Reading an antibody interface with a bacterial integrase

The target is an integrase from Gammaproteobacteria: MSKELSLAAENGAEVSELPNGLSFNASTGQWRAQYKGQRITYSTARYGDMAKDLAHSALKRMLAGNFDPVADDLLLKYSWRMDDAATQLGLSLGQLRQWMLTGIVNGKEIRSPKRDVQGVDRISGHELMMAQERLRLE

The starting antibody Fv, with its heavy chain (HC) and light chain (LC) each numbered sequentially, is: VH: QVQLVQSGAEVKKPGSSVKVSCKASGYAFINFAISWVRQAPGQGLEWIGGIIPINGGTNYNAKFQGRVTITVDKSTTTAYMELSSLRSEDTAVYFCARGQRLKLRGPFPVWGQGTTVTVSS VL: DIQMTQSPSSLSASVGDRVTITCKASQSVSNDLAWYQQKPGKAPKFLIYAASNRLSGVPDRFSGSGSGTDFTLTISSLQPEDFATYFCQQTYSSPYTFGQGTKLEIK

Backbone model:
Amino acid sequence: MSKELSLAAENGAEVSELPNGLSFNASTGQWRAQYKGQRITYSTARYGDMAKDLAHSALKRMLAGNFDPVADDLLLKYSWRMDDAATQLGLSLGQLRQWMLTGIVNGKEIRSPKRDVQGVDRISGHELMMAQERLRLE
Amino acid sequence: QVQLVQSGAEVKKPGSSVKVSCKASGYAFINFAISWVRQAPGQGLEWIGGIIPINGGTNYNAKFQGRVTITVDKSTTTAYMELSSLRSEDTAVYFCARGQRLKLRGPFPVWGQGTTVTVSS
Amino acid sequence: DIQMTQSPSSLSASVGDRVTITCKASQSVSNDLAWYQQKPGKAPKFLIYAASNRLSGVPDRFSGSGSGTDFTLTISSLQPEDFATYFCQQTYSSPYTFGQGTKLEIK
Repeated sequence: MSKELSLAAENGAEVSELPNGLSFNASTGQWRAQYKGQRITYSTARYGDMAKDLAHSALKRMLAGNFDPVADDLLLKYSWRMDDAATQLGLSLGQLRQWMLTGIVNGKEIRSPKRDVQGVDRISGHELMMAQERLRLE
Repeated sequence: QVQLVQSGAEVKKPGSSVKVSCKASGYAFINFAISWVRQAPGQGLEWIGGIIPINGGTNYNAKFQGRVTITVDKSTTTAYMELSSLRSEDTAVYFCARGQRLKLRGPFPVWGQGTTVTVSS
Repeated sequence: DIQMTQSPSSLSASVGDRVTITCKASQSVSNDLAWYQQKPGKAPKFLIYAASNRLSGVPDRFSGSGSGTDFTLTISSLQPEDFATYFCQQTYSSPYTFGQGTKLEIK
């Protein structure tokens, strides 16, 4: 059994080839980005498989000198109007609504920020951040 | 950390123009809106307009449309506001403020120190 | 333009007092309302977004509430550093207008 596969099997999500400043705590289920006194975590309970990608994105911003915890706090806690959310995703409002109705964007099946659009005029920052990352990974 | 540092005080005559600079540092400049807000002596705050640096998109308060131009220099991470045809009622402290990612509507979590513009004959 | 009207325009209070400042919009702004604190000679300091969410680092004694047209900022127990002018701002529709301000003075 390879070292990487064996370690992943024994520790759940631990990966031995992680960049410096990116780590996983199996006991809390959290991915952590850390650099020169800056720190942020993303739980797998909330973000699932995307928790690692979000932490890695935050680490890249820290390394580039562009990590802004105020901006991240506002993004995550703000309730986004649909038109503003569409802009954050690089979509028109119509494209975002179509994605939420059908589960299809740019011809591909990708999980939308919300499933049921009836009466929806806002998207949470957590939903928006996850949708943004799903589009990036595509 | 995140900072907005503005150019110094200006004294101007009516009919002239003023251009105030706002140097940004500590964040990804091109992704966040910059707005301009003024405060006349003893008065409240008035939103002038703003710009999203990544695409140059601007929106102006109609009160200033035709007299104000907001620009950015991406290479120096500096925003500018130029106000023309100055009048005595344009005497105010002018603030730049960083808004939200890719949108002009507030709130404004980071503000420059302000630039006093005095218009007198 | 959406007009934002604050009440009162000024207020005298003592350390330890509870104070309430109101902000009324001329039409609905949903919950797109922010609160700022400004001390003389300084830039505004951001406190609250989306009517009720405190920015990280803002003391718990500050709370916001409301939606639609009627909004309230409450300071539950005044501290010496809280004497300032407070502004609301609607962030719903351009131009993003501010209230005229409420000056909070020491009694």

Every structure and binding effect here is predicted by computer rather than measured.

Is the HC R101T + LC Y49D variant worse at binding than the starting design? Yes, it is predicted to be worse, so the start remains the incumbent, the best design so far. HC R101 in CDR-H3 hydrogen-bonds to target Q88, while framework residue LC Y49 rests against target L74 and K77. The variant has no reliable modelled placement, but a short, charged aspartate plausibly covers a leucine poorly.

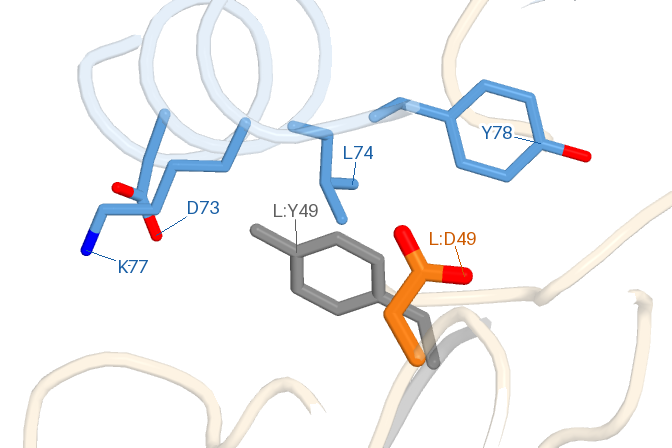
LC Y49D, overlaid on the incumbent's pose near target L74 and K77, with the old side chain gray, the new one orange and target residues blue. Throughout, dashed lines are the polar contacts of just the one model drawn; the discussion ignores those that don't recur across predictions.

How is binding affected by HC A28S + LC D32W + LC Y49I? Very negatively, the prediction says. The mutations alter HC A28's contact with target N66, remove the LC Y49 ring, and replace the CDR-L1 aspartate that hydrogen-bonds to target Y78 and pairs with target R122. The new contacts are uncertain, though tryptophan cannot supply that salt bridge.

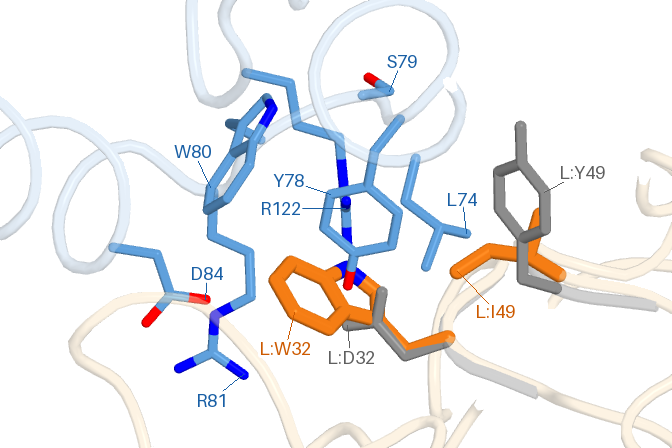
LC Y49I + LC D32W, overlaid on the incumbent's pose near target L74, Y78 and R122.

How would binding shift if the antibody took on HC Y27L + HC F32E + LC Y49H? It would likely weaken. In CDR-H1, Y27 only grazes the target, but F32 lies against target A71. No dependable pose emerges; one possible cost is placing glutamate's charge against a nonpolar spot on a helix.

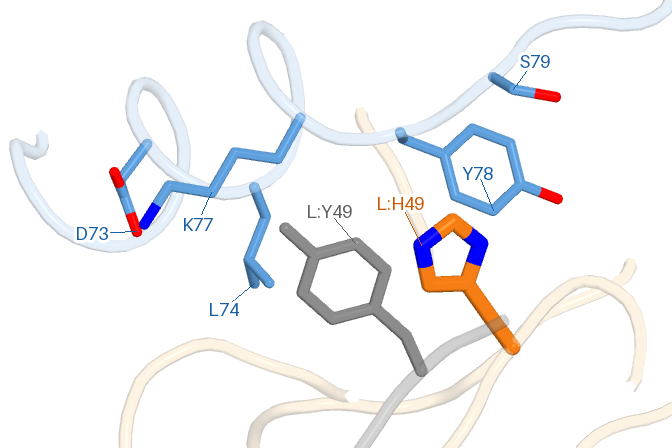
LC Y49H beside target L74, K77 and Y78.

Should HC Q100L + HC R101H + LC D32Y be avoided? As a set, yes: predicted binding drops. HC Q100 has little contact to lose, but the other mutations replace partners of target Q88, Y78 and R122. With the variant's placement unresolved, the lost LC D32 salt bridge is only a suspect.

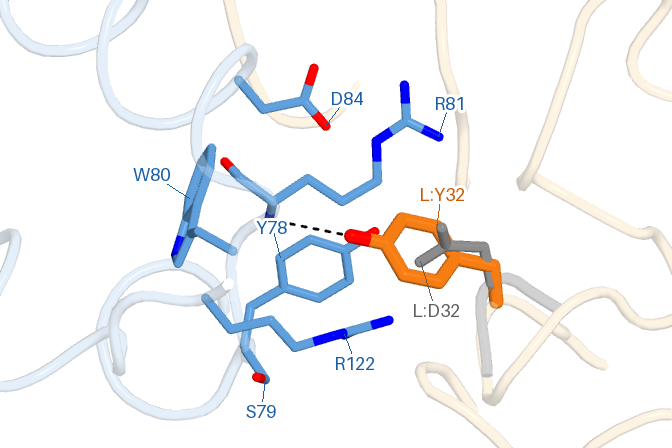
LC D32Y beside target Y78, R81 and R122.

Does HC Q100I + HC R101M bind worse than the incumbent? No, it is predicted to be far better, and it becomes the incumbent. Where glutamine merely brushes target L74, HC I100 nestles against target L74, Y78 and W80. HC M101 trades arginine's hydrogen bonds for packing against target W80 and Q88. Covering this hydrophobic patch seems to outweigh losses such as LC D32's hydrogen bond to target Y78, though the trial cannot divide the credit between the mutations.

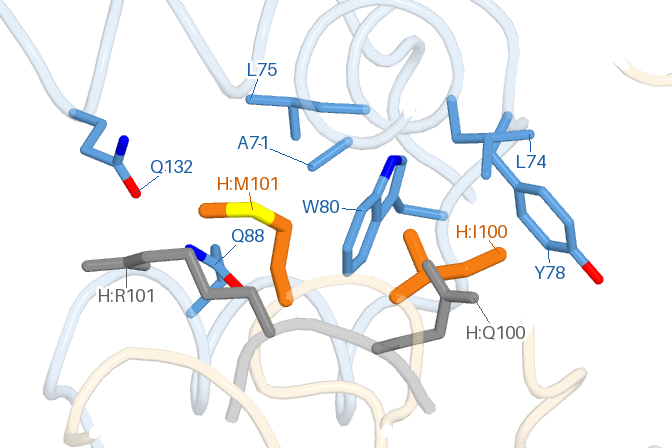
HC Q100I + HC R101M among target L74, Y78, W80 and Q88.

What does HC L102F + LC L55A do to binding? It sharply lowers it in the model. HC F102 keeps leucine's contacts with target T87 and Q88 without adding any, while the alanine in CDR-L2 no longer reaches target L74. Elsewhere, HC I100 slips off target Y78 and HC V2 off target D68, suggesting a wider disturbance of the fit.

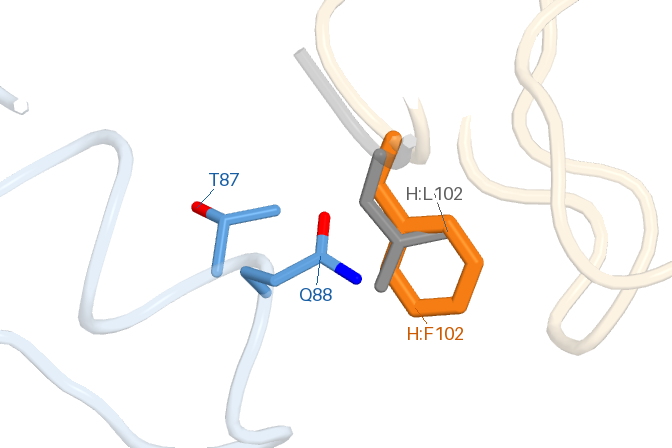
HC L102F beside target T87 and Q88.

How would binding change with HC R105K + LC S30N + LC T91R? It would likely weaken greatly. HC R105 forms salt bridges with target D83 and D84, whereas LC S30 and T91 only skim target R122 and Y78, respectively. The variant cannot be placed with confidence, and lysine keeps the charge, so the cause is unclear.

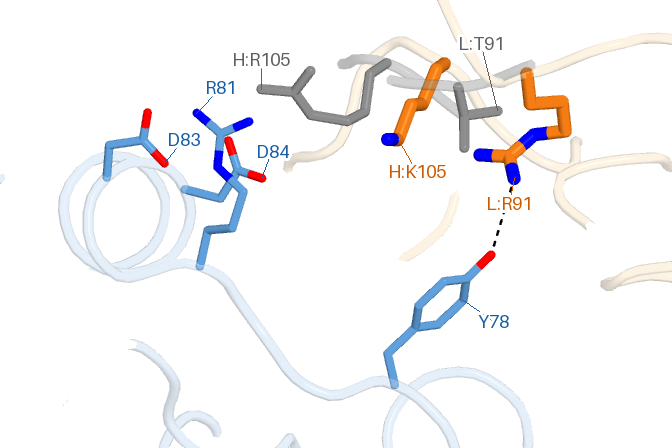
HC R105K + LC T91R near target Y78, R81, D83 and D84.

Is HC K103S + HC R105H a pair to avoid? Yes, computed binding falls. Serine gives up HC K103's packing against target Y78 and W80 and its salt bridge to target D84. HC H105 offers a hydrogen bond to target D84 in place of arginine's salt bridges. These acidic and aromatic residues appear to suit long, positive side chains.

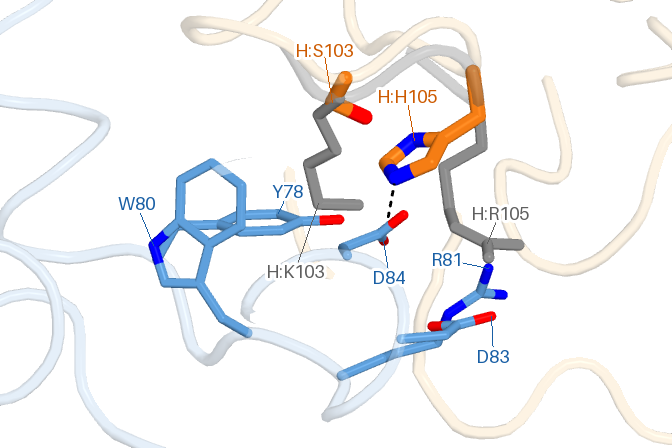
HC K103S + HC R105H near target Y78, W80, D83 and D84.

Is HC Y27L + LC S30D + LC Y92L a poorer binder than the incumbent? Yes, it is expected to be. HC position 27 and LC position 30 stay at the fringe of the interface. In CDR-L3, leucine leans on target R81, but the backbone hydrogen bond seen with tyrosine disappears, which may contribute to the decline.

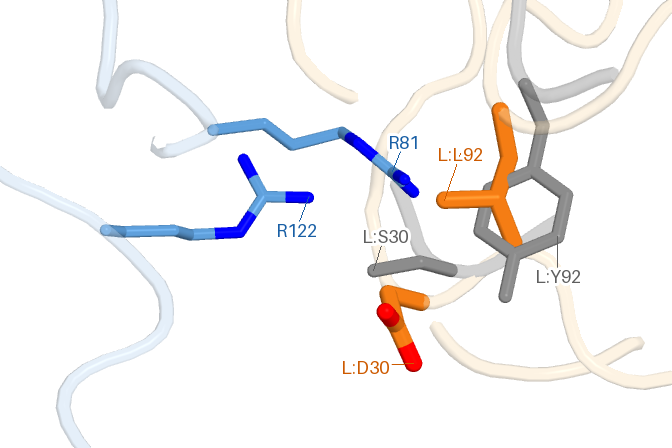
LC Y92L + LC S30D beside target R81 and R122.

How is binding affected by HC Y27H + HC R105H? Negatively, by prediction. HC H27, like the tyrosine, scarcely meets target G65 and N66. HC H105 again exchanges salt bridges for a hydrogen bond to target D84, so the shorter, mostly neutral histidine there is the likelier cause.

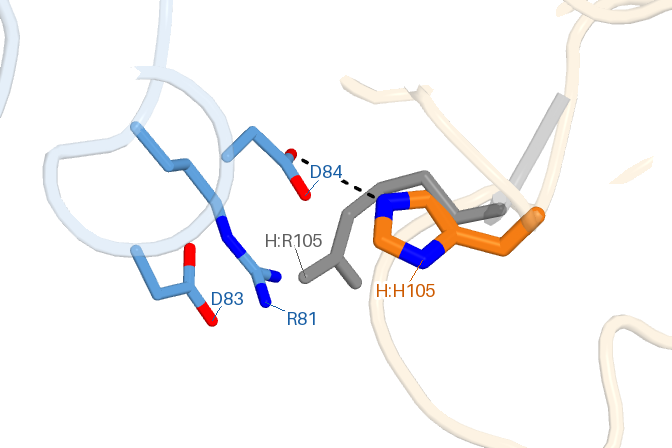
HC R105H beside target R81, D83 and D84.

Where would binding go with HC R98N + HC L102S + LC L55F? Probably far down. The mutations remove HC R98's charge pairing with target D68, shrink the leucine lying against target T87 and Q88, and enlarge the one against target L74. Without a trustworthy pose, none can be singled out.

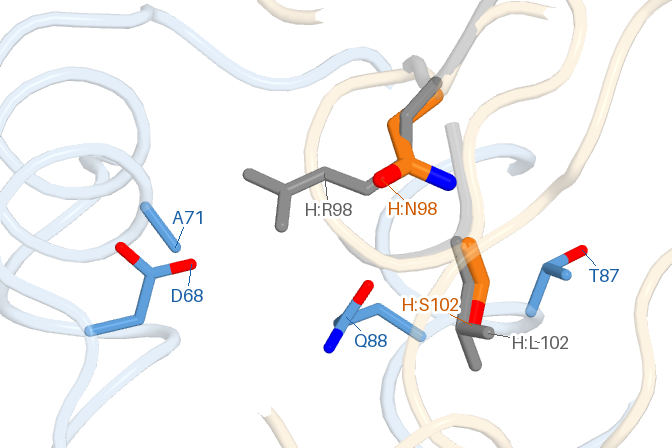
HC R98N + HC L102S near target D68, T87 and Q88.

Should HC A28Y + HC L102H + LC L55W be avoided? Yes, predicted binding drops steeply. Each puts a ring where an aliphatic side chain already meets the target: at N66, at T87 and Q88, and at L74, respectively. Crowding is plausible, although the model settles on no clear arrangement.

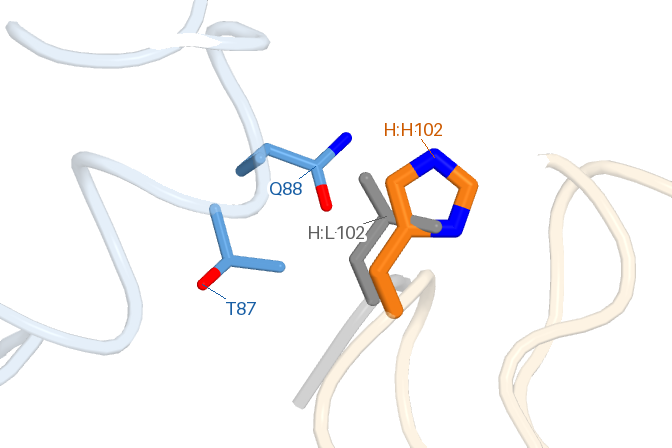
HC L102H beside target T87 and Q88.

Is HC M101G + LC L55A + LC Y96T worse at binding than the incumbent? No, it is predicted to be better, and all three mutations carry forward. Glycine surrenders methionine's packing against target W80 and Q88, LC A55 leaves target L74, and LC position 96 has no stable contact either way. LC S30 and D32 regain hydrogen bonds to target R122 and Y78, while salt bridges from HC K103 to target D84 and HC R105 to target D83 lapse. Glycine's flexibility may let CDR-H3 settle differently, but the contacts do not clearly explain the gain.

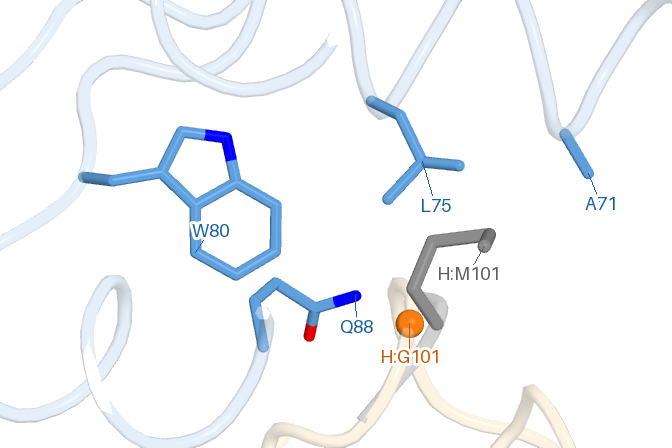
HC M101G near target L75, W80 and Q88.

How is binding affected by HC I100L + LC A50K? It isn't, really, in the prediction, so the incumbent stays. HC L100 covers the same hydrophobic patch and adds target L75. LC K50 reaches target Y78 and hydrogen-bonds to the backbone of target S79, but sits near the similarly charged target R122, and the LC S30 and D32 hydrogen bonds vanish. Gains and losses may cancel.

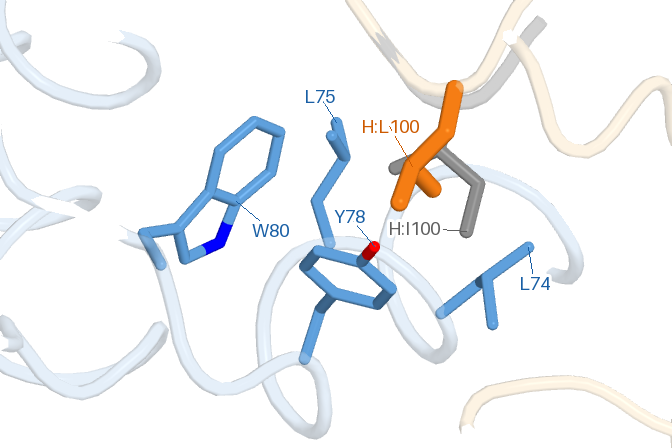
HC I100L among target L74, L75, Y78 and W80.

How would binding shift if the antibody took on HC P107W + LC N31Y? It would likely weaken a great deal. Tryptophan keeps proline's contact with target Y78, and tyrosine engages target S79 and R122 where asparagine hardly reaches. Salt bridges to target D83 and D84 return, while HC V2 loses target D68 and LC Y49 loses target Y78. These contacts do not account for so large a fall.

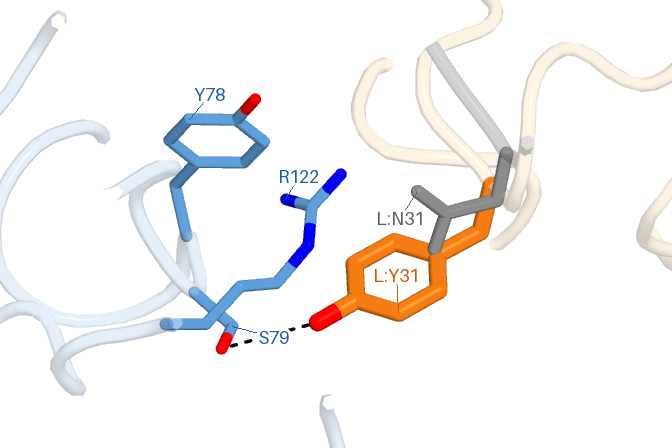
LC N31Y beside target Y78, S79 and R122.

The best design of the series carries HC Q100I + HC R101G + LC L55A + LC Y96T, has a confidently modelled interface, and is predicted to bind far better than the start: VH: QVQLVQSGAEVKKPGSSVKVSCKASGYAFINFAISWVRQAPGQGLEWIGGIIPINGGTNYNAKFQGRVTITVDKSTTTAYMELSSLRSEDTAVYFCARGIGLKLRGPFPVWGQGTTVTVSS VL: DIQMTQSPSSLSASVGDRVTITCKASQSVSNDLAWYQQKPGKAPKFLIYAASNRASGVPDRFSGSGSGTDFTLTISSLQPEDFATYFCQQTYSSPTTFGQGTKLEIK

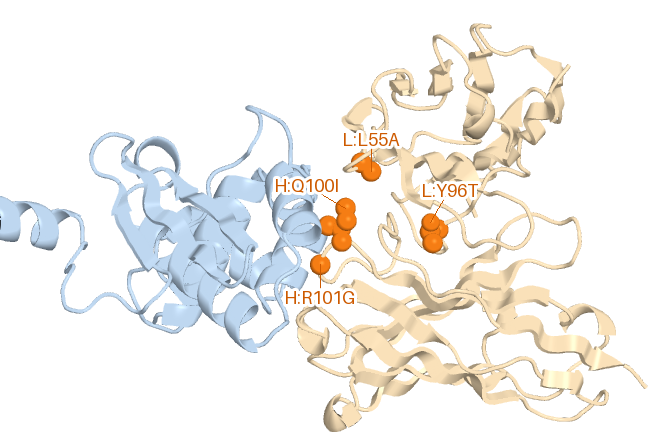
The whole final complex, with the target pale blue, the binder pale orange and side chains that differ from the start as orange spheres.

What does this target want from a binder? The predictions favor an aliphatic side chain, isoleucine or leucine, at HC position 100 against target L74, Y78 and W80, supported by HC P107, HC P109 and the rings of LC F46 and Y49. They also favor keeping HC L102 against target T87 and Q88, and HC F32 against target A71. HC position 101 and LC position 55 can be small, at least alongside LC Y96T.

Around that core, they favor complementary charges: HC R98 for target D68, HC K103 and R105 near target D84, and LC D32 for target R122. They disfavor combinations that remove those charges, replace LC Y49, or put aromatic rings at HC positions 102 and 107. Because every trial changes several residues together, these preferences for individual positions remain inferences.